# Designing a minibinder against a Spirochaetia deaminase domain

The target is a CMP/dCMP-type deaminase domain-containing protein from Spirochaetia. The binding site spans two helical stretches, one near each end of the sequence shown, and mixes charged side chains with nonpolar ones.

Target sequence: MLHPPHRACIRALELAHEAFDHGETPIGAVVCDSRGQILGEGRNRILEKVDPSWHAELKAIQAACEHLKSERIPDAILISTLEPCIMCSGLILHSRISAVAFMAPSTRWPGLSTLLENLKDEINHHPAWRLLEDYENRSSALLTRFFEKQRESRHP

Starting minibinder, 94 residues: NKEEKIKKIKELEEKAKEVEKKVRESDESALKNLKLDASEVLISLEIVMGTYNEEFEEYFNAIRKAEDLEELEELVKAVLEFAKRLREEVEASN

This is the structural model for those sequences.
Amino acid sequence: MLHPPHRACIRALELAHEAFDHGETPIGAVVCDSRGQILGEGRNRILEKVDPSWHAELKAIQAACEHLKSERIPDAILISTLEPCIMCSGLILHSRISAVAFMAPSTRWPGLSTLLENLKDEINHHPAWRLLEDYENRSSALLTRFFEKQRESRHP
Amino acid sequence: NKEEKIKKIKELEEKAKEVEKKVRESDESALKNLKLDASEVLISLEIVMGTYNEEFEEYFNAIRKAEDLEELEELVKAVLEFAKRLREEVEASN
């Protein structure tokens, strides 16, 4: 995969900013086809829904599966503003998504790249993945601003 | 290089003009898609510049929050002028 559709990347960024506006960890995600048609989208809503699984990636994949009426979406591309966590990586494997692009690597927990490298002989699906370096500064800055706001609210 | 960066910015100025025209020619049902078109120009410009600054963030949020085509048209015009200023800065740099 050379580069996912630029339009879908922009939509994922919009969703991350929406999450920020709602006091959520600013993560957005879309699932699209090769032409950039968005099949599903989501943002973090963990606090709003009181649900630790309400991750951008999970909701985007669920929406795409519902739209296509299929639990397997092998021709789909997942775009996320942050590297998928292990929970969402498991869903990526189950849904047979062939390509994943993310704008910032996971730094707090092992994510998709770690899972794929360490379990490559133990799993039956190996999506291609890439870091979208052109978006990294913007995605990382938004995350940094979010966590700085949280520290300020805890230490005023 | 400098010359390639200037060429890309000029291309983005033309894309901004195309988006501005689409906004004038469209009805409100197109607002969501036209906002994506405008945001695409803005983020492409940011990538060409290779730097993050608060002006890009301010424009991005303004476009995302725009409520009608009149507001979006003014923002696209502002993005076009922003691109022109950035091109002039690159042209003037050593």
């Amino acid at each position: 995969m050379l580069h996912p559709p630029h339009r879908a990347c922009i939509r994922a960024l919009e969703l991350a900013h929406e999450a920020f506006d709602h006091g959520e960890t600013p993560i957005g995600a879309v699932v699209c086809d090769s032409r950039g048609q968005i099949l599903g989208e989501g943002r973090n809503r963990i606090l709003e829904k009181v649900d630790p699984s309400w991750h951008a990636e999970l909701k985007a994949i669920q929406a795409a599966c519902e739209h296509l009426k299929s639990e397997r979406i092998p021709d789909a591309i997942l775009i996320s503003t942050l590297e998928p966590c292990i929970m969402c990586s498991g869903l990526i494997l189950h849904s047979r998504i062939s390509a994943v692009a993310f704008m910032a690597p996971s730094t707090r927990w092992p994510g998709l790249s770690t899972l794929l490298e360490n379990l490559k002989d133990e799993i039956n699906h190996h999506p291609a993945w890439r870091l979208l370096e052109d978006y990294e500064n913007r995605s990382s800055a938004l995350l940094t601003r979010f966590f700085e706001k949280q520290r300020e609210s805890r230490h005023p | 290089n400098k010359e390639e960066k200037i060429k890309k910015i000029k291309e983005l100025e033309e894309k901004a003009k195309e988006v501005e025209k689409k906004v004038r020619e469209s009805d409100e049902s197109a607002l969501k898609n036209l906002k994506l078109d405008a945001s695409e120009v803005l983020i492409s410009l940011e990538i060409v510049m290779g730097t993050y600054n608060e002006e890009f963030e301010e424009y991005f949020n303004a476009i995302r929050k725009a409520e009608d085509l009149e507001e979006l048209e003014e923002l696209v015009k502002a993005v076009l002028e922003f691109a022109k200023r950035l091109r002039e800065e690159v042209e003037a740099s050593n």

On the target, the site runs from His6 to Asp21 and from Asp134 to Arg145. The binder meets it with helix 2, helix 3 and the loop between them. All structures and binding effects described here are computed, and none has been tested by experiment.

## Binder helices 2 and 3

Problem: Binder Glu40 lies in helix 2. What does E40D do to the starting design?

Solution: E40D is predicted to impair binding severely. Glu40 rests against target His6, whereas the Asp40 design has no reliably modeled position on the target. Aspartate keeps the charge but is one carbon shorter, which suggests that reach matters here. Glu40 stays.

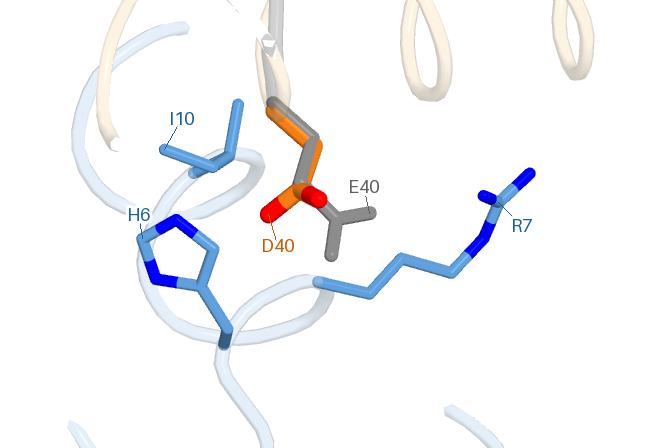
E40D is overlaid on the earlier design's pose, with the old side chain in gray, the new one in orange, and target His6, Arg7 and Ile10 in blue. In every panel, a dashed line is a polar contact in that particular model; a bond that most other predictions lack is treated as absent in the text.

Problem: E58K reverses a charge in binder helix 3. How does this design compare?

Solution: Predicted binding is essentially unchanged. Neither glutamate nor lysine keeps up a contact with the target, which probably explains the tolerance. The substitution is not carried forward.

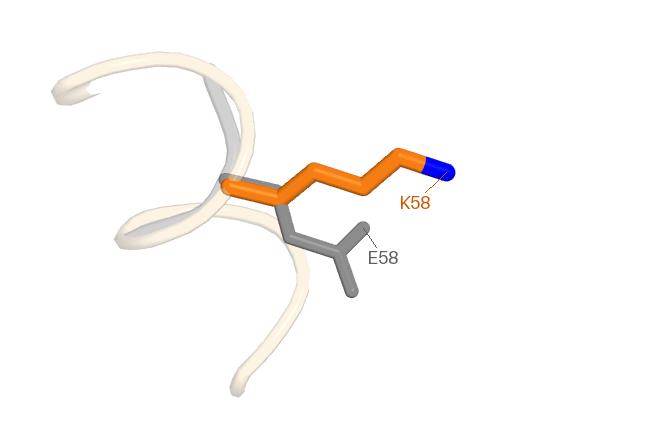
E58K is shown with no target residue near enough to draw.

Problem: What follows from L36K, in binder helix 2?

Solution: Predicted affinity decreases sharply. Leu36 lies against target Arg7, and with lysine no dependable bound arrangement emerges. Leucine can cover the hydrocarbon part of an arginine, while lysine may bring two positive charges together. The starting design remains the best so far.

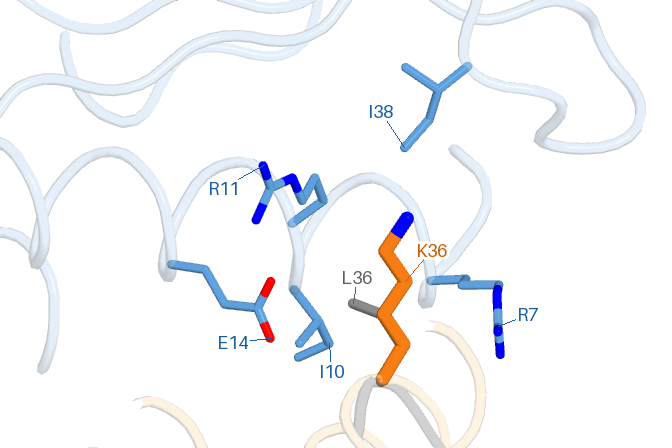
L36K is placed on the earlier design's pose beside target Arg7, Ile10, Arg11 and Glu14.

Problem: One helical turn earlier, binder Asn33 becomes threonine. What is the effect of N33T?

Solution: The predicted effect is strongly negative. Asn33 hydrogen-bonds to target Arg7, partly through backbone atoms, but the placement of the Thr33 design is uncertain. Threonine is shorter, lacks the amide and branches close to the backbone, so it may be unable to reproduce that geometry. Asn33 is retained.

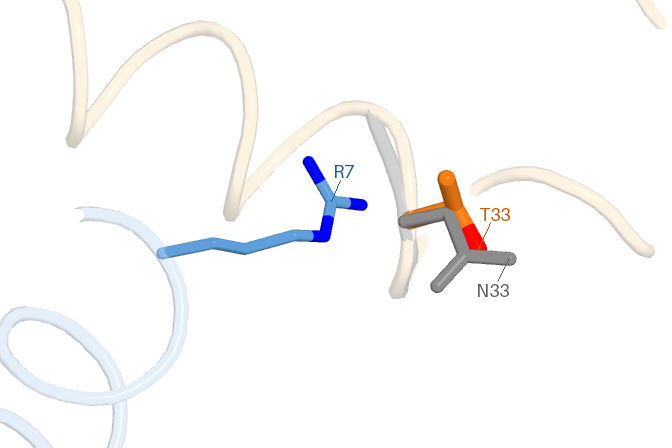
N33T appears on the earlier design's pose with target Arg7.

## Around target Arg138 and beyond the contact face

Problem: F56W enlarges an aromatic side chain in binder helix 3. How does the design fare?

Solution: It is predicted to bind better. Phe56 only grazes target Arg138, and Trp56 does the same, so the contacts do not explain the gain. The larger ring might steady the binder's own packing beside the interface. F56W is carried forward in the new best design so far.

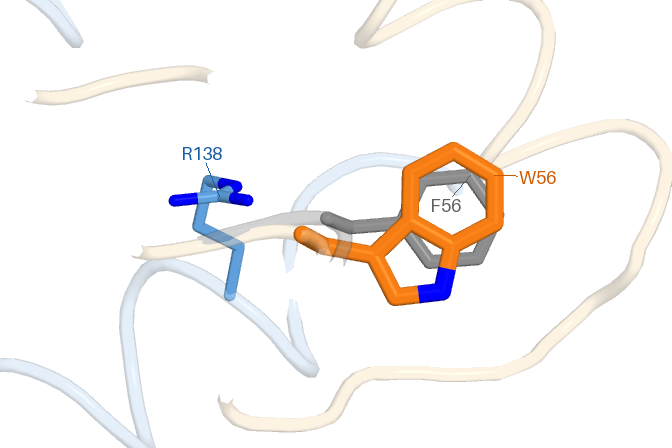
F56W is shown with target Arg138.

Problem: With Trp56 in place, what does I47D do in binder helix 2?

Solution: Predicted binding is greatly reduced. Ile47 sits against target Asp134 and Tyr135. With aspartate the binder adopts a different pose, in which Asp47 forms a salt bridge with target Arg11 but lies near the like-charged Glu14. A likely reading is that the original location offers an acid poor packing and repulsion from Asp134. A new salt bridge therefore need not signal progress, and Ile47 stays.

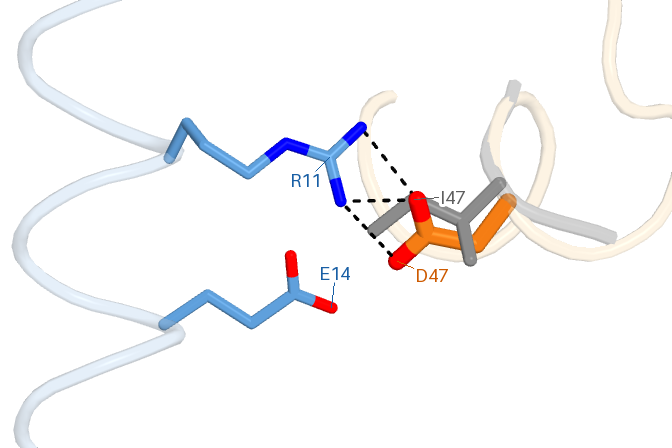
I47D is shown with the old binder laid onto the new pose, near target Arg11 and Glu14.

Problem: Binder Tyr52 sits in the loop between helices 2 and 3. What happens with Y52T?

Solution: The predicted effect is about neutral. Tyr52 leans on target Arg138 and Ala141 and hydrogen-bonds to Arg145, while Thr52 touches Asn137 instead. Either the new contact compensates or the tyrosine contributes less than its contacts suggest. The best design so far keeps Tyr52.

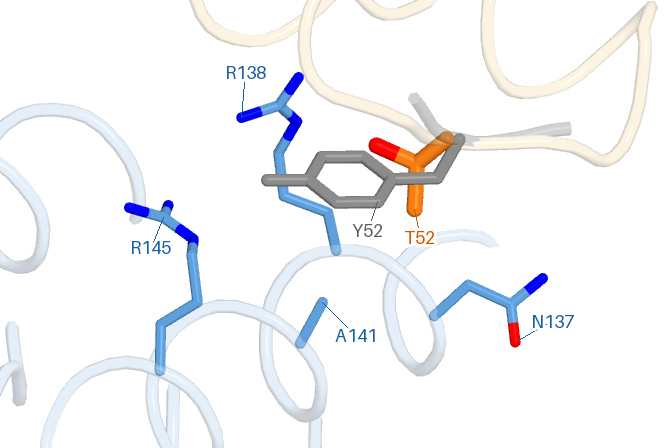
Y52T is drawn among target Asn137, Arg138, Ala141 and Arg145.

Problem: E91K reverses a charge in binder helix 4. What is the result?

Solution: Predicted affinity increases. Neither Glu91 nor Lys91 has a lasting contact with the target. Elsewhere, binder Glu40 gains a backbone hydrogen bond to target His6, and binder Tyr52 loses its hydrogen bond to target Arg145. The benefit is presumably indirect, perhaps through overall charge or helix stability, and the contacts do not settle the cause. E91K joins F56W in the best design so far.

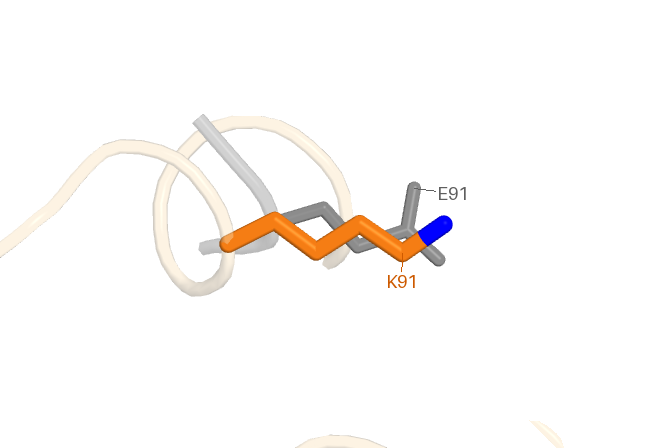
E91K is shown with no target residue within drawing range.

## Along binder helix 2

Problem: L36Y puts an aromatic ring at binder position 36. How does it compare with leucine?

Solution: This design is predicted to bind worse. Leu36 now nestles against target Arg7 and Ile10, whereas Tyr36 leaves Arg7 and lies across Ile10, Arg11 and Glu14. Binder Glu40 gains packing with target Ile10, and binder Asn61 gains a hydrogen bond to target His17. However, the backbone hydrogen bonds from binder Asn33 to target Arg7 and from binder Glu40 to target His6 disappear. The bulky ring may shift the helix from its preferred seat. Leu36 stays.

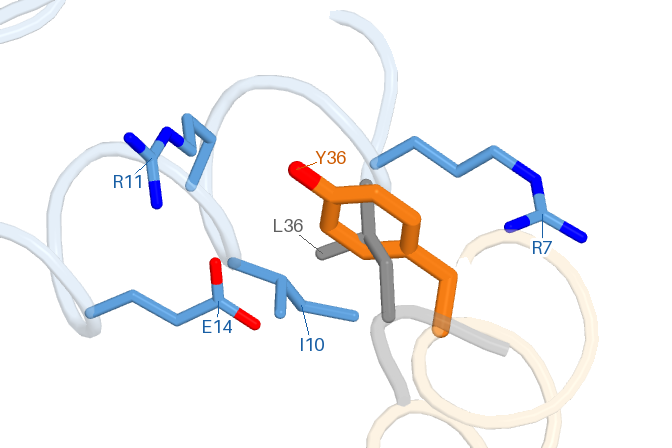
L36Y is shown with target Arg7, Ile10, Arg11 and Glu14.

Problem: E46D shortens an acidic binder side chain. What does that do?

Solution: E46D is predicted to impair binding. Glu46 forms a salt bridge with target Arg138, and Asp46 keeps it while adding packing. Binder Asn53 and Trp56 also gain contacts with Arg138, but binder Glu40 loses its packing and backbone hydrogen bond with target His6. The shorter acid may draw the binder toward Arg138 at the expense of the His6 side. Glu46 is kept.

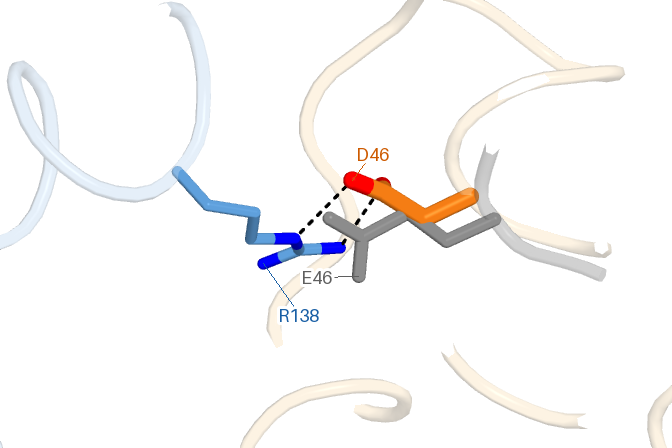
E46D appears beside target Arg138.

Problem: What is the effect of L36M, which gives the binder an unbranched nonpolar side chain at position 36?

Solution: Predicted binding is about the same. Met36 preserves leucine's contacts with target Arg7 and Ile10 and also reaches Arg11. The backbone hydrogen bonds of binder Asn33 and Glu40 are lost here too, so their loss alone cannot explain the tyrosine result. Taken together, the lysine, tyrosine and methionine designs suggest a preference for a medium-sized nonpolar residue that stays against Arg7. L36M is not adopted.

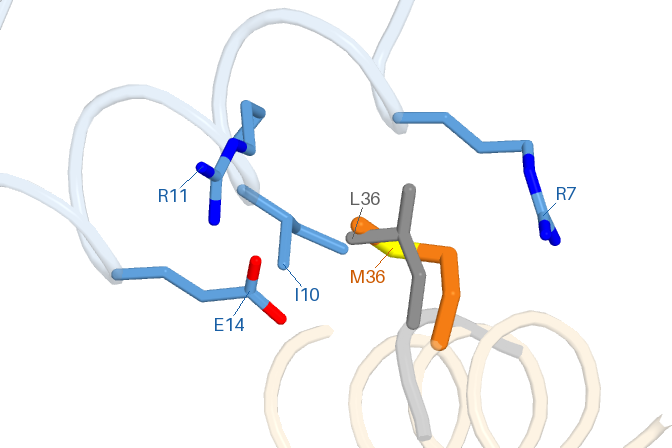
L36M is drawn with target Arg7, Ile10, Arg11 and Glu14.

Problem: S39V replaces a small polar binder residue with a nonpolar one. How does predicted binding respond?

Solution: Predicted binding is reduced. Ser39 just brushes target Ile10 and Glu14, while Val39 presses against Ile10. Binder Glu40 also gains contact with Ile10, but its backbone hydrogen bond and that of binder Asn33 are lost. Valine's branching may crowd this spot or suit the helix poorly, though the contacts do not establish the cause. Ser39 remains.

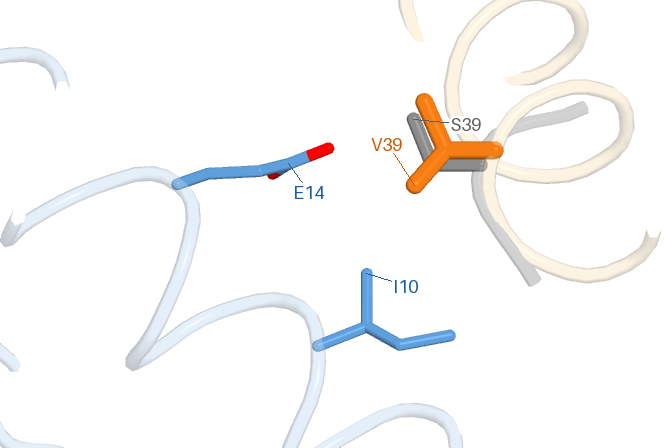
S39V is shown near target Ile10 and Glu14.

## Facing the target's N-terminal helix

Problem: Binder Phe60 lies in helix 3. What comes of F60R?

Solution: The design is predicted to bind far worse. Phe60 fits among target Leu13, Glu14, His17 and Arg138, linking both stretches of the site, and the Arg60 design cannot be placed with confidence. Although arginine could in principle pair with Glu14, it probably sacrifices the ring's packing and puts positive charge beside Arg138. Phe60 stays.

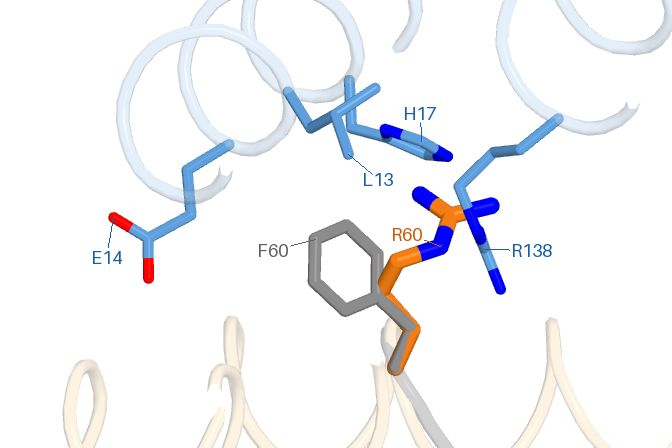
F60R is overlaid on the earlier design's pose with target Leu13, Glu14, His17 and Arg138.

Problem: One turn along binder helix 3, R64K exchanges one basic residue for another. What is the outcome?

Solution: Predicted affinity decreases greatly. Arg64 stretches along target Glu14 and His17 and forms a salt bridge with Asp21. With lysine, the modeled complex has no well-defined arrangement. Charge alone seems insufficient, and arginine's longer reach and flat guanidinium group may allow packing and pairing at once. Arg64 is retained.

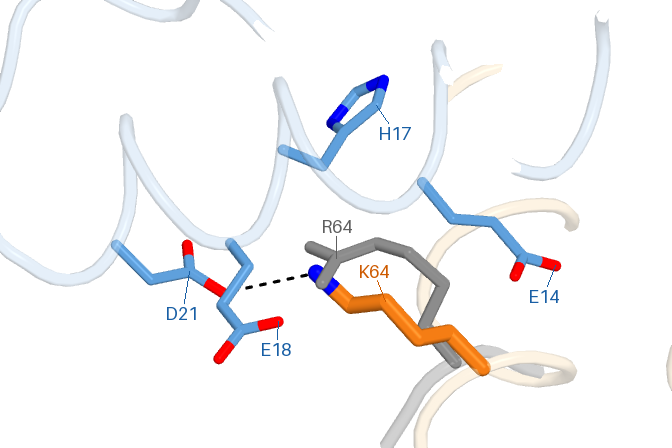
R64K is shown with target Glu14, His17, Glu18 and Asp21.

Problem: In binder helix 2, how does D37Y affect the design?

Solution: The predicted effect is large and negative. Asp37 forms a salt bridge with target Arg7, while the Tyr37 design gives no trustworthy bound structure. Removing the arginine's charge partner is a plausible cause, and the added bulk may contribute. Asp37 stays.

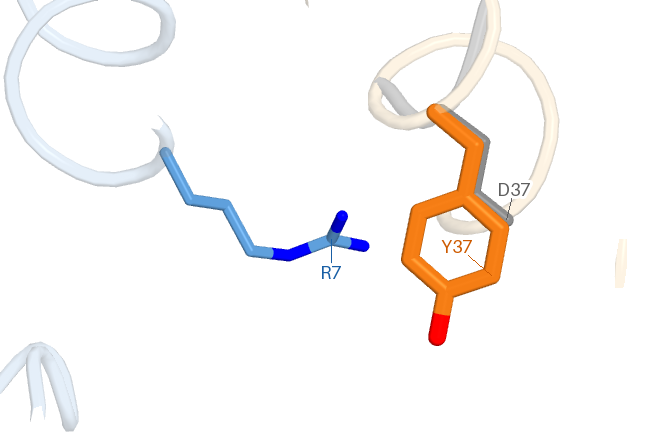
D37Y is laid onto the earlier design's pose next to target Arg7.

## The whole interface

The best design overall carries F56W and E91K. It is predicted to bind far better than the starting design, and its interface is modeled with confidence.

Final sequence: NKEEKIKKIKELEEKAKEVEKKVRESDESALKNLKLDASEVLISLEIVMGTYNEEWEEYFNAIRKAEDLEELEELVKAVLEFAKRLREEVKASN

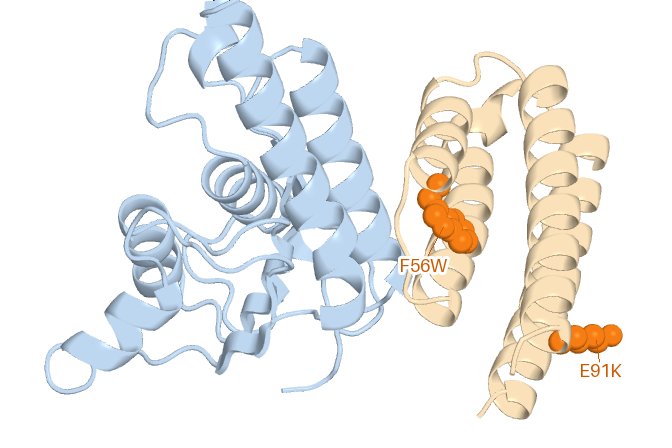
The final complex shows the target in pale blue and the binder in pale orange, with the F56W and E91K side chains as orange spheres.

Around target His6 and Arg7, the predictions favor asparagine at binder position 33, aspartate at 37 and the full length of glutamate at 40. Position 36 suits leucine or methionine, and serine is preferred to valine at 39.

Across the rest of the site, they favor nonpolar packing from binder Ile47 and Phe60, with binder Glu46 paired to target Arg138 and binder Arg64 to target Asp21. Binder Ile43, Ser44, Glu57 and Lys65 also make contacts, but no substitution tests them. Binder positions 52 and 58 tolerate the changes tried, while Trp56 and Lys91 improve predicted binding with little or no direct contact.

The predictions argue against putting charge at binder positions 36, 47 or 60, placing tyrosine at 36 or 37, or shortening the side chains at 40, 46 and 64, even when their charge is preserved.